The starting design is an antibody Fv modelled against a SET domain-containing protein, with its heavy chain (HC) and light chain (LC) spread over a patch of strands and the loops around them.

Target sequence: MSAMKTFYPSKKIYLSKSKIKNAGRGVFASKDIKKNEVIEICPVIEVPMDDLSNLKESILVKYYFSFEDNKDLLVIALGFGALYNHSYKPNATYKKISKDKVIEFGAIKDINKDEEITVNYNSGDPDDKSQLWKDIPPFKEQTTE

Starting design: VH: QVQLQESGPGLVAPSQSLSITCTVSGFSLTNFSVNWVRQPPGKGLEWLGMIWSNGLIYYNSALKSRLSISKDNSKSQVFLKMNSLHTDDTARYYCARRAIIQLDYWGQGTTVTVSS VL: DIVLTQSPASLSASVGETVTITCRASGNIKKYLAWYQQKQGKSPQLLVYYANRLDDGVPSRFSGSGSGTQYSLKINSLQPDDFGSYYCQHDYNGITFGGGTKLEIK

Structure prediction before any mutation:
Amino acid sequence: MSAMKTFYPSKKIYLSKSKIKNAGRGVFASKDIKKNEVIEICPVIEVPMDDLSNLKESILVKYYFSFEDNKDLLVIALGFGALYNHSYKPNATYKKISKDKVIEFGAIKDINKDEEITVNYNSGDPDDKSQLWKDIPPFKEQTTE
Amino acid sequence: QVQLQESGPGLVAPSQSLSITCTVSGFSLTNFSVNWVRQPPGKGLEWLGMIWSNGLIYYNSALKSRLSISKDNSKSQVFLKMNSLHTDDTARYYCARRAIIQLDYWGQGTTVTVSS
Amino acid sequence: DIVLTQSPASLSASVGETVTITCRASGNIKKYLAWYQQKQGKSPQLLVYYANRLDDGVPSRFSGSGSGTQYSLKINSLQPDDFGSYYCQHDYNGITFGGGTKLEIK
């Protein structure tokens, strides 16, 4: 029988209107965060690839991640994990941890209080300049709406 | 001035237990995870386990039955215990601070020799 | 589990030469790879993370590259201080190190 693991919400962040044009809401530092510090550990809801046809008419199609190397598994990150905005000059990154069904967000440079926290959605790689694909919107809350 | 420093027993007999303390400074254990890594003489690096900032613990599966990792956040200390020692457990033992991918700061290590 | 295979296991080179050390992963690790230098009798030190980002204070003659399953550490214009052992590392449900590459002066 596996031991239960306990995850707590982060006290280092808040959600507010993004300073990025047309990005809707964004995640901000509520205090200074040091380089390499953990920002948030986000539990996920696992979505089998079979469910994609059911989800393609839902706004959730814009929010899921491909999880680890398992291409048959998508996830929705809880906490604020689905709400970080994309940047090609990010101040944070993320890593998927399949054992615990979480996504870990961490700082890659010092982040001042009230600074928006951004990631590169090319698998968290801060240097990847590749154009994001249509299934990975740059601003999770950006809509024509 | 991030620092980690290991303190251990030096010489330990087979079948006994070893306990190593990692004392950290320049960061909080509530904000960073700490890993244990060992290196037998003349050999490569072997990961033993880690304790996350939130207290969750992962172990090397091959050693899991003999390992225990814990910490005291208020004392800035992380603890490694290994039971049922063999001479193969002779190694330099390191603690290291974890970022998302990498181990960005390492202690100097402490050598443990398992011998009768 | 992901296995990291470093090559070569040992390498002799002269000061001023350029060397390349490789690390092959048994599956796609999406640049979640770090490189460490360990000098004789010392702790490992981080050189590169995310395959190609130099840690603060690391000389620019070091560079990392790669994607997918193939990664490299390149050291241009070797200095005497660069001789020692080099390890690659990935974290997938626990930390995995490569077997190491010993770089010796020729």

Numbering runs sequentially along each chain, without an antibody scheme, and binder residues carry an HC or LC prefix. All structures and effects on binding described here are computed predictions, not laboratory measurements.

In the middle of the site, HC I100 lies across target T93, K95, E104 and G106. HC R98 forms a salt bridge with target E104, and LC D91 forms one with target K95. CDR-H1 meets the target loop around N36 and E37, while HC W52 rests on target I41 and I97. On the light side, LC K31 and LC R53 pair with target D125 and D127, and LC N93 reaches a short target helix at S98 and K99. Each design below is compared with the working design, meaning the best one so far.

LC N93D gives a large loss in predicted affinity. In CDR-L3, the asparagine hydrogen-bonds to target S98 and to the backbone of target K99, and also packs against that lysine. With aspartate, the model cannot place the Fv reliably. Aspartate has almost the same shape but swaps a hydrogen-bond donor for a negative charge, so this spot probably needs a neutral amide, despite the lysines nearby.

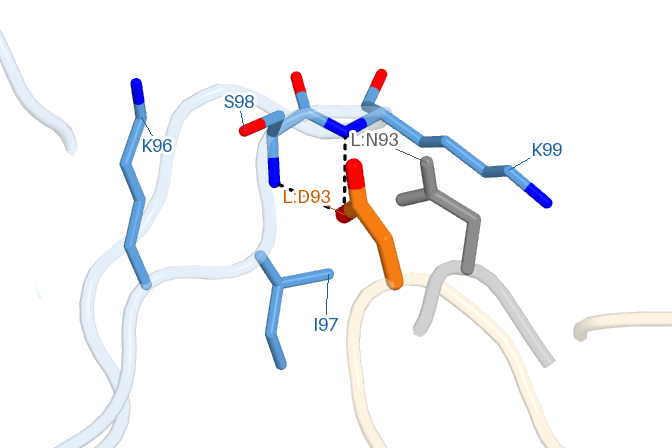
LC N93D beside target K96, I97, S98 and K99, with the old side chain in gray, the new one in orange and target residues in blue. Here and below, any dashes link polar atoms that lie close in one sampled model; only those that persist from model to model count as bonds in the text.

For LC K31N, the computed verdict is an impaired binder. The CDR-L1 lysine makes a salt bridge with target D125, and the asparagine design has no dependable pose. A shorter, uncharged side chain cannot reproduce that pairing, which likely helps hold the light chain against this acidic loop.

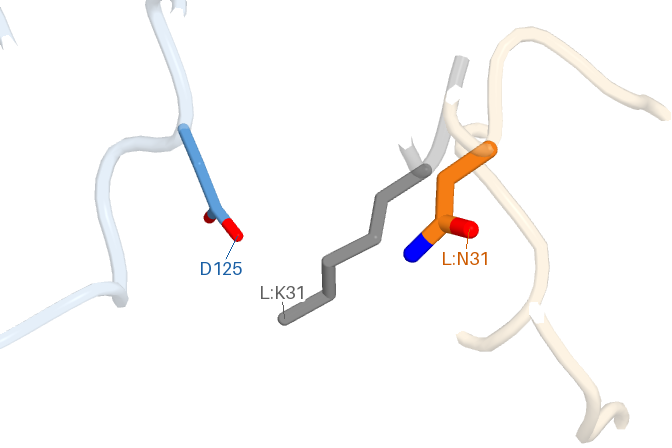
LC K31N shown with target D125.

Looking at HC N31D, the binding prediction is favorable. This CDR-H1 residue trades a hydrogen bond with target K12 for a salt bridge, while keeping its packing on target E37 and its backbone hydrogen bond to target V38. HC W52 also gains contact with target E104. The new charge sits close to the like charge of E37, but pairing with K12 apparently outweighs the repulsion. The mutation is carried into the working design.

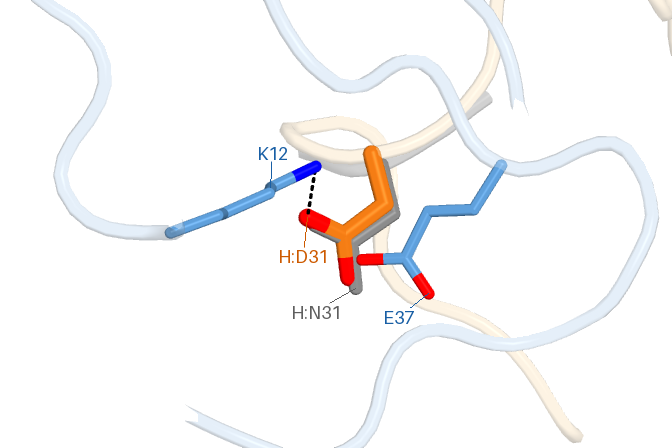
HC N31D with target K12 and E37.

With LC D91K, predicted affinity sinks far below that of the working design. The CDR-L3 aspartate holds target K95 through a salt bridge and a backbone hydrogen bond, and the lysine design yields no trustworthy complex. The mutation puts a long, positive side chain next to another one, so repulsion and crowding are both plausible causes.

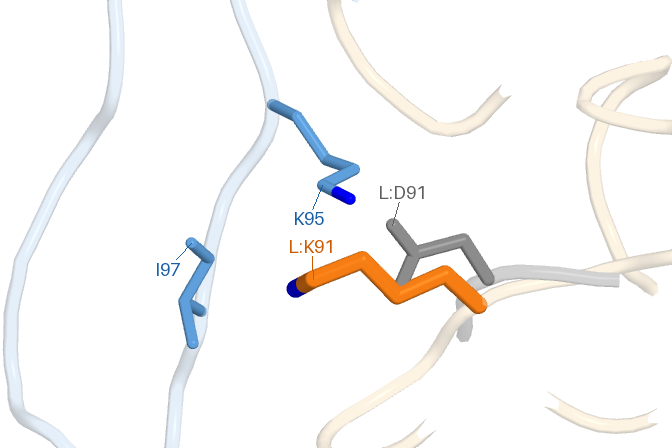
LC D91K laid onto the pose of the earlier design, with target K95 and I97.

HC R97H brings a steep drop in predicted affinity. The arginine, at the base of CDR-H3, only grazes target K35 and N36, yet histidine leaves the placement of the Fv uncertain. Such slight contacts do not explain the result. The arginine may instead support the shape of the loop, as residues at this position often do in antibodies.

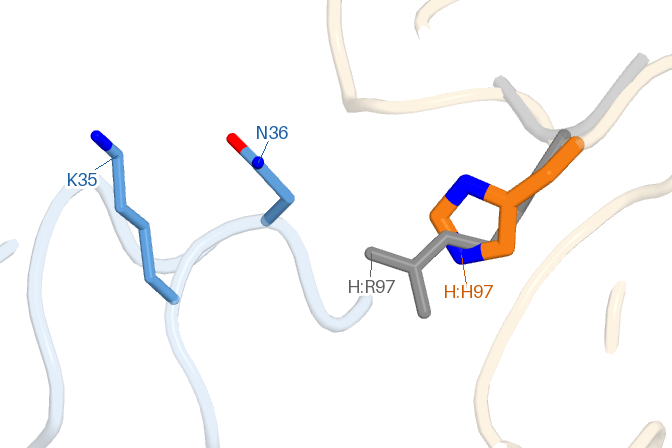
HC R97H near target K35 and N36.

The LC Y32W design is modelled as a much weaker binder. The CDR-L1 tyrosine packs against target K95, and tryptophan keeps that contact and adds one with target Y94. Elsewhere, however, HC I100 loses its packing on target K95, HC W52 leaves target E104, and LC Y50 loses a hydrogen bond to the backbone of target S123. The larger ring seems to make room for itself at the expense of both chains, so extra contact at the mutated residue is a poor guide here.

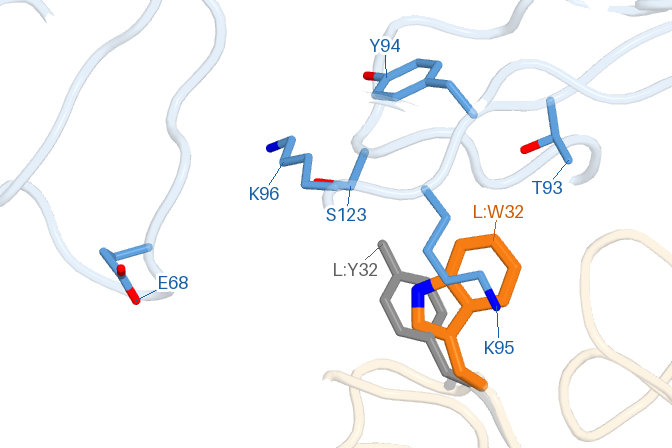
LC Y32W among target E68, T93, Y94, K95, K96 and S123.

For HC D104N, the binding prediction is strongly unfavorable. This CDR-H3 aspartate hydrogen-bonds to target N36, and with asparagine no convincing pose emerges. An amide could in principle still bond to N36, so that contact alone is an incomplete explanation. The charge may make the bond stronger, or it may help organize the base of the loop.

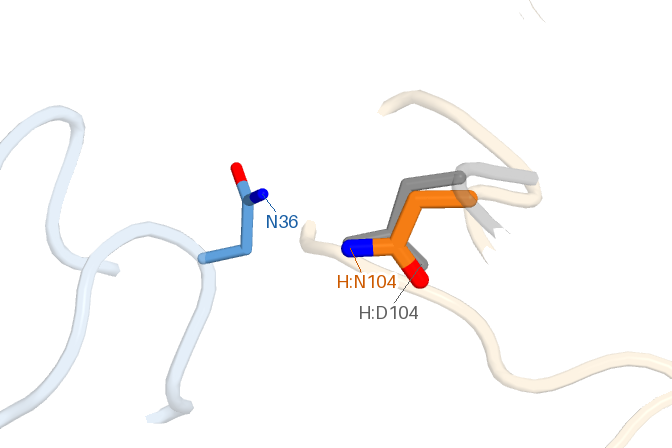
HC D104N next to target N36.

HC D31G puts expected affinity well below the level of the working design. Glycine removes the side chain that pairs with target K12 and packs on target E37, and the model no longer settles on a binding mode. It also makes the backbone more flexible, which could weaken the hydrogen bond to target V38. Taken with asparagine and aspartate, this suggests that the position needs a polar side chain able to reach K12, preferably a negative one.

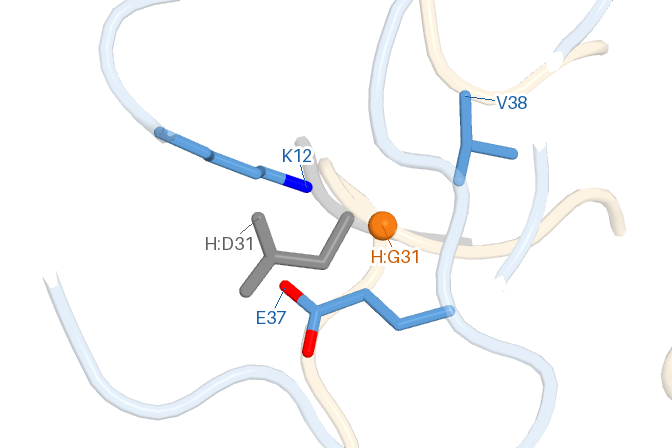
HC D31G with target K12, E37 and V38.

LC D91S leaves predicted affinity about where it was. Serine gives up the salt bridge with target K95 but retains the backbone hydrogen bond to it, while LC N93 loses a hydrogen bond to the backbone of target S98. The salt bridge therefore looks dispensable, and the earlier loss with lysine more likely comes from the charge or bulk it adds. The working design keeps aspartate.

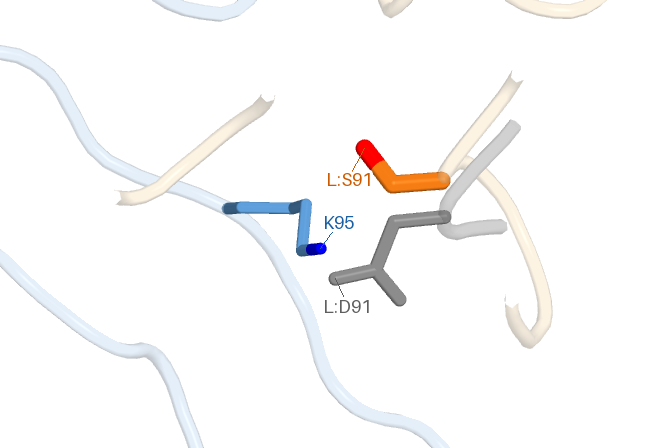
LC D91S beside target K95.

The computed verdict on LC R53S is a roughly equivalent binder. The CDR-L2 arginine packs on target P126 and D127 and forms a salt bridge with the latter, whereas serine makes just a hydrogen bond to D127. New contacts appear elsewhere: the HC G26 backbone bonds to target K34, HC Y58 packs on target K5, and LC Y32 bonds to the backbone of target K96. These may offset the loss, or the salt bridge may contribute little to begin with. The mutation is not carried forward.

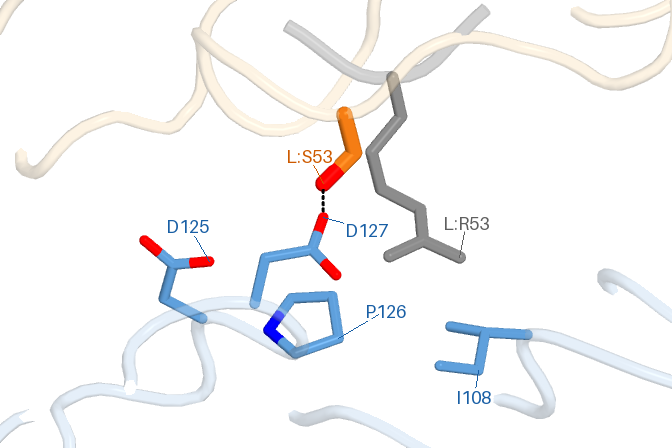
LC R53S with target I108, D125, P126 and D127.

Looking at HC I100H, the prediction for binding is sharply unfavorable. At the tip of CDR-H3, isoleucine packs against target T93, K95 and E104 and makes a backbone hydrogen bond to K95. The histidine design cannot be docked with any certainty. Although those target residues are polar, their carbon portions offer a surface that probably suits a branched aliphatic side chain better than a flat, polar ring.

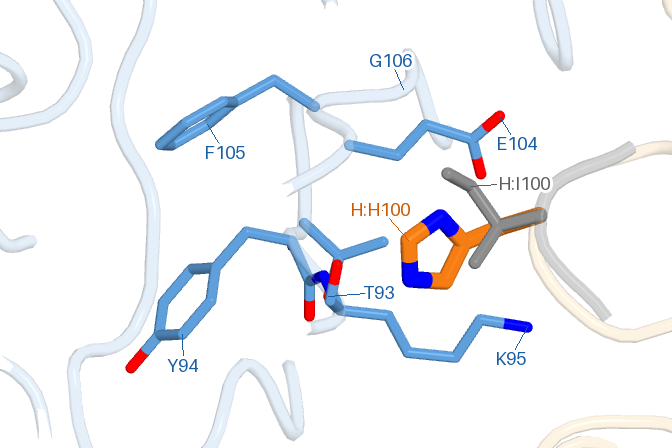
HC I100H among target T93, Y94, K95, E104, F105 and G106.

With HC I101Y, predicted affinity rises above that of the working design. The CDR-H3 isoleucine only brushes target K95, whereas tyrosine packs on target T93 and I108 and hydrogen-bonds to T93. LC Y32 also gains a bond to the backbone of target Y94. In exchange, HC Y58 loses contact with target K99, and LC Y50 loses bonds to the backbone of target S123 and D125. A longer side chain with a polar tip appears to use this space well enough to cover those costs, and the mutation joins HC N31D in the working design.

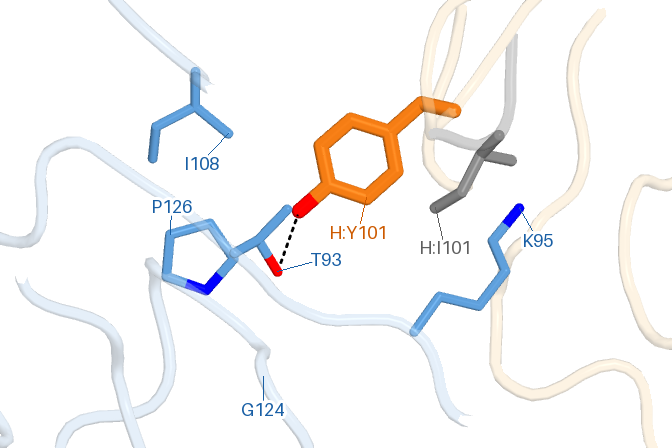
HC I101Y with target T93, K95, I108, G124 and P126.

HC S53F yields a gain in predicted affinity. In CDR-H2, serine makes little contact with target V38 and I41, while phenylalanine packs against both. Its neighbors give up some ground, with HC W52 leaving target V102 and HC N54 leaving target I41. Covering two hydrophobic side chains with an aromatic ring is the likely source of the gain. The working design takes on this mutation too.

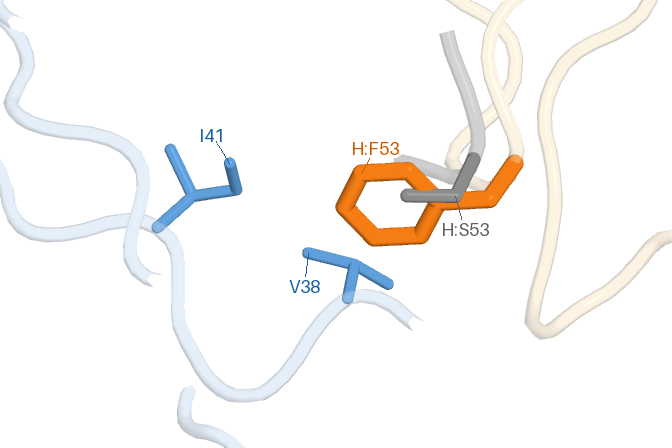
HC S53F beside target V38 and I41.

The LC Y32D design is predicted to bind about as well as the working design. Tyrosine packs on target K95 and bonds to the backbone of target Y94, and aspartate replaces both contacts with a salt bridge to K95. HC Y101 picks up a bond to the Y94 backbone and LC R53 packs on target P126, while LC N93 loses its bond to the backbone of target S98. The ring thus seems replaceable by a small charged partner for K95, even though enlarging it to tryptophan was costly in an earlier background. Tyrosine stays.

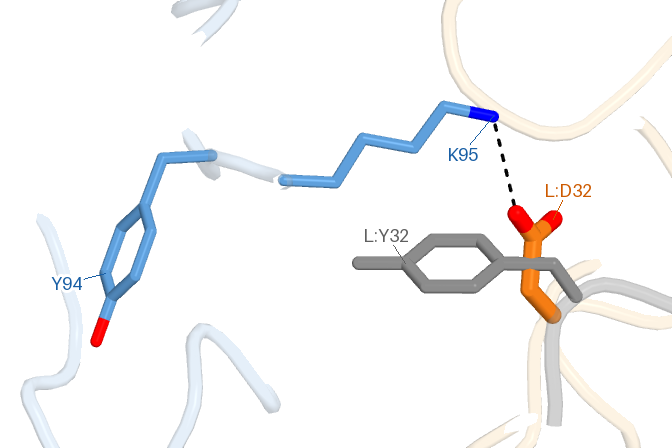
LC Y32D with target Y94 and K95.

The best design overall is HC N31D/S53F/I101Y with the light chain unchanged. It is predicted to bind far better than the starting design, and its interface is modelled with confidence.

Final design: VH: QVQLQESGPGLVAPSQSLSITCTVSGFSLTDFSVNWVRQPPGKGLEWLGMIWFNGLIYYNSALKSRLSISKDNSKSQVFLKMNSLHTDDTARYYCARRAIYQLDYWGQGTTVTVSS VL: DIVLTQSPASLSASVGETVTITCRASGNIKKYLAWYQQKQGKSPQLLVYYANRLDDGVPSRFSGSGSGTQYSLKINSLQPDDFGSYYCQHDYNGITFGGGTKLEIK

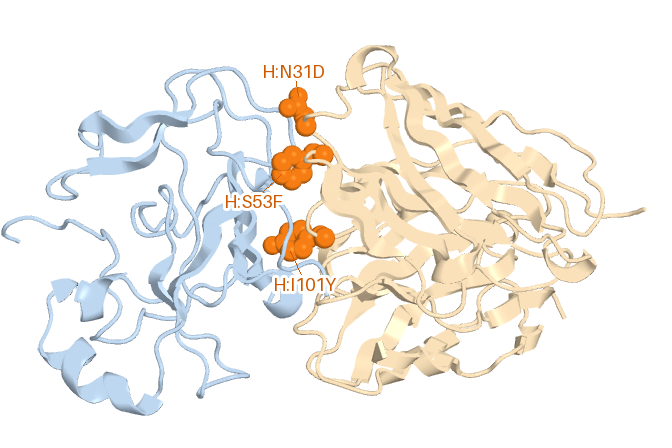
The whole final complex, with the target in pale blue, the binder in pale orange and the side chains that differ from the start as orange spheres.

For this target, the predictions favor a well-packed center on the strands, with aliphatic HC I100 over target T93, K95 and E104 and a tyrosine at HC 101 that both packs on T93 and bonds to it. They also favor an aromatic ring at HC 53 to cover target V38 and I41. Around that center, the preferred polar contacts are an aspartate at HC 31 for target K12, a lysine at LC 31 for target D125, an aspartate at HC 104 for target N36 and a neutral amide at LC 93 for target S98. HC R97 is best kept despite its slight contact.

There is more freedom at LC 53 and LC 91, where serine is tolerated, and at LC 32, which accepts aspartate, each tested alone. The models disfavor lysine at LC 91 and tryptophan at LC 32, both next to target K95, as well as histidine at HC 97 or HC 100 and glycine at HC 31. Swaps between acid and amide also deserve care, since each one tried here changes predicted binding, and the direction depends on the position.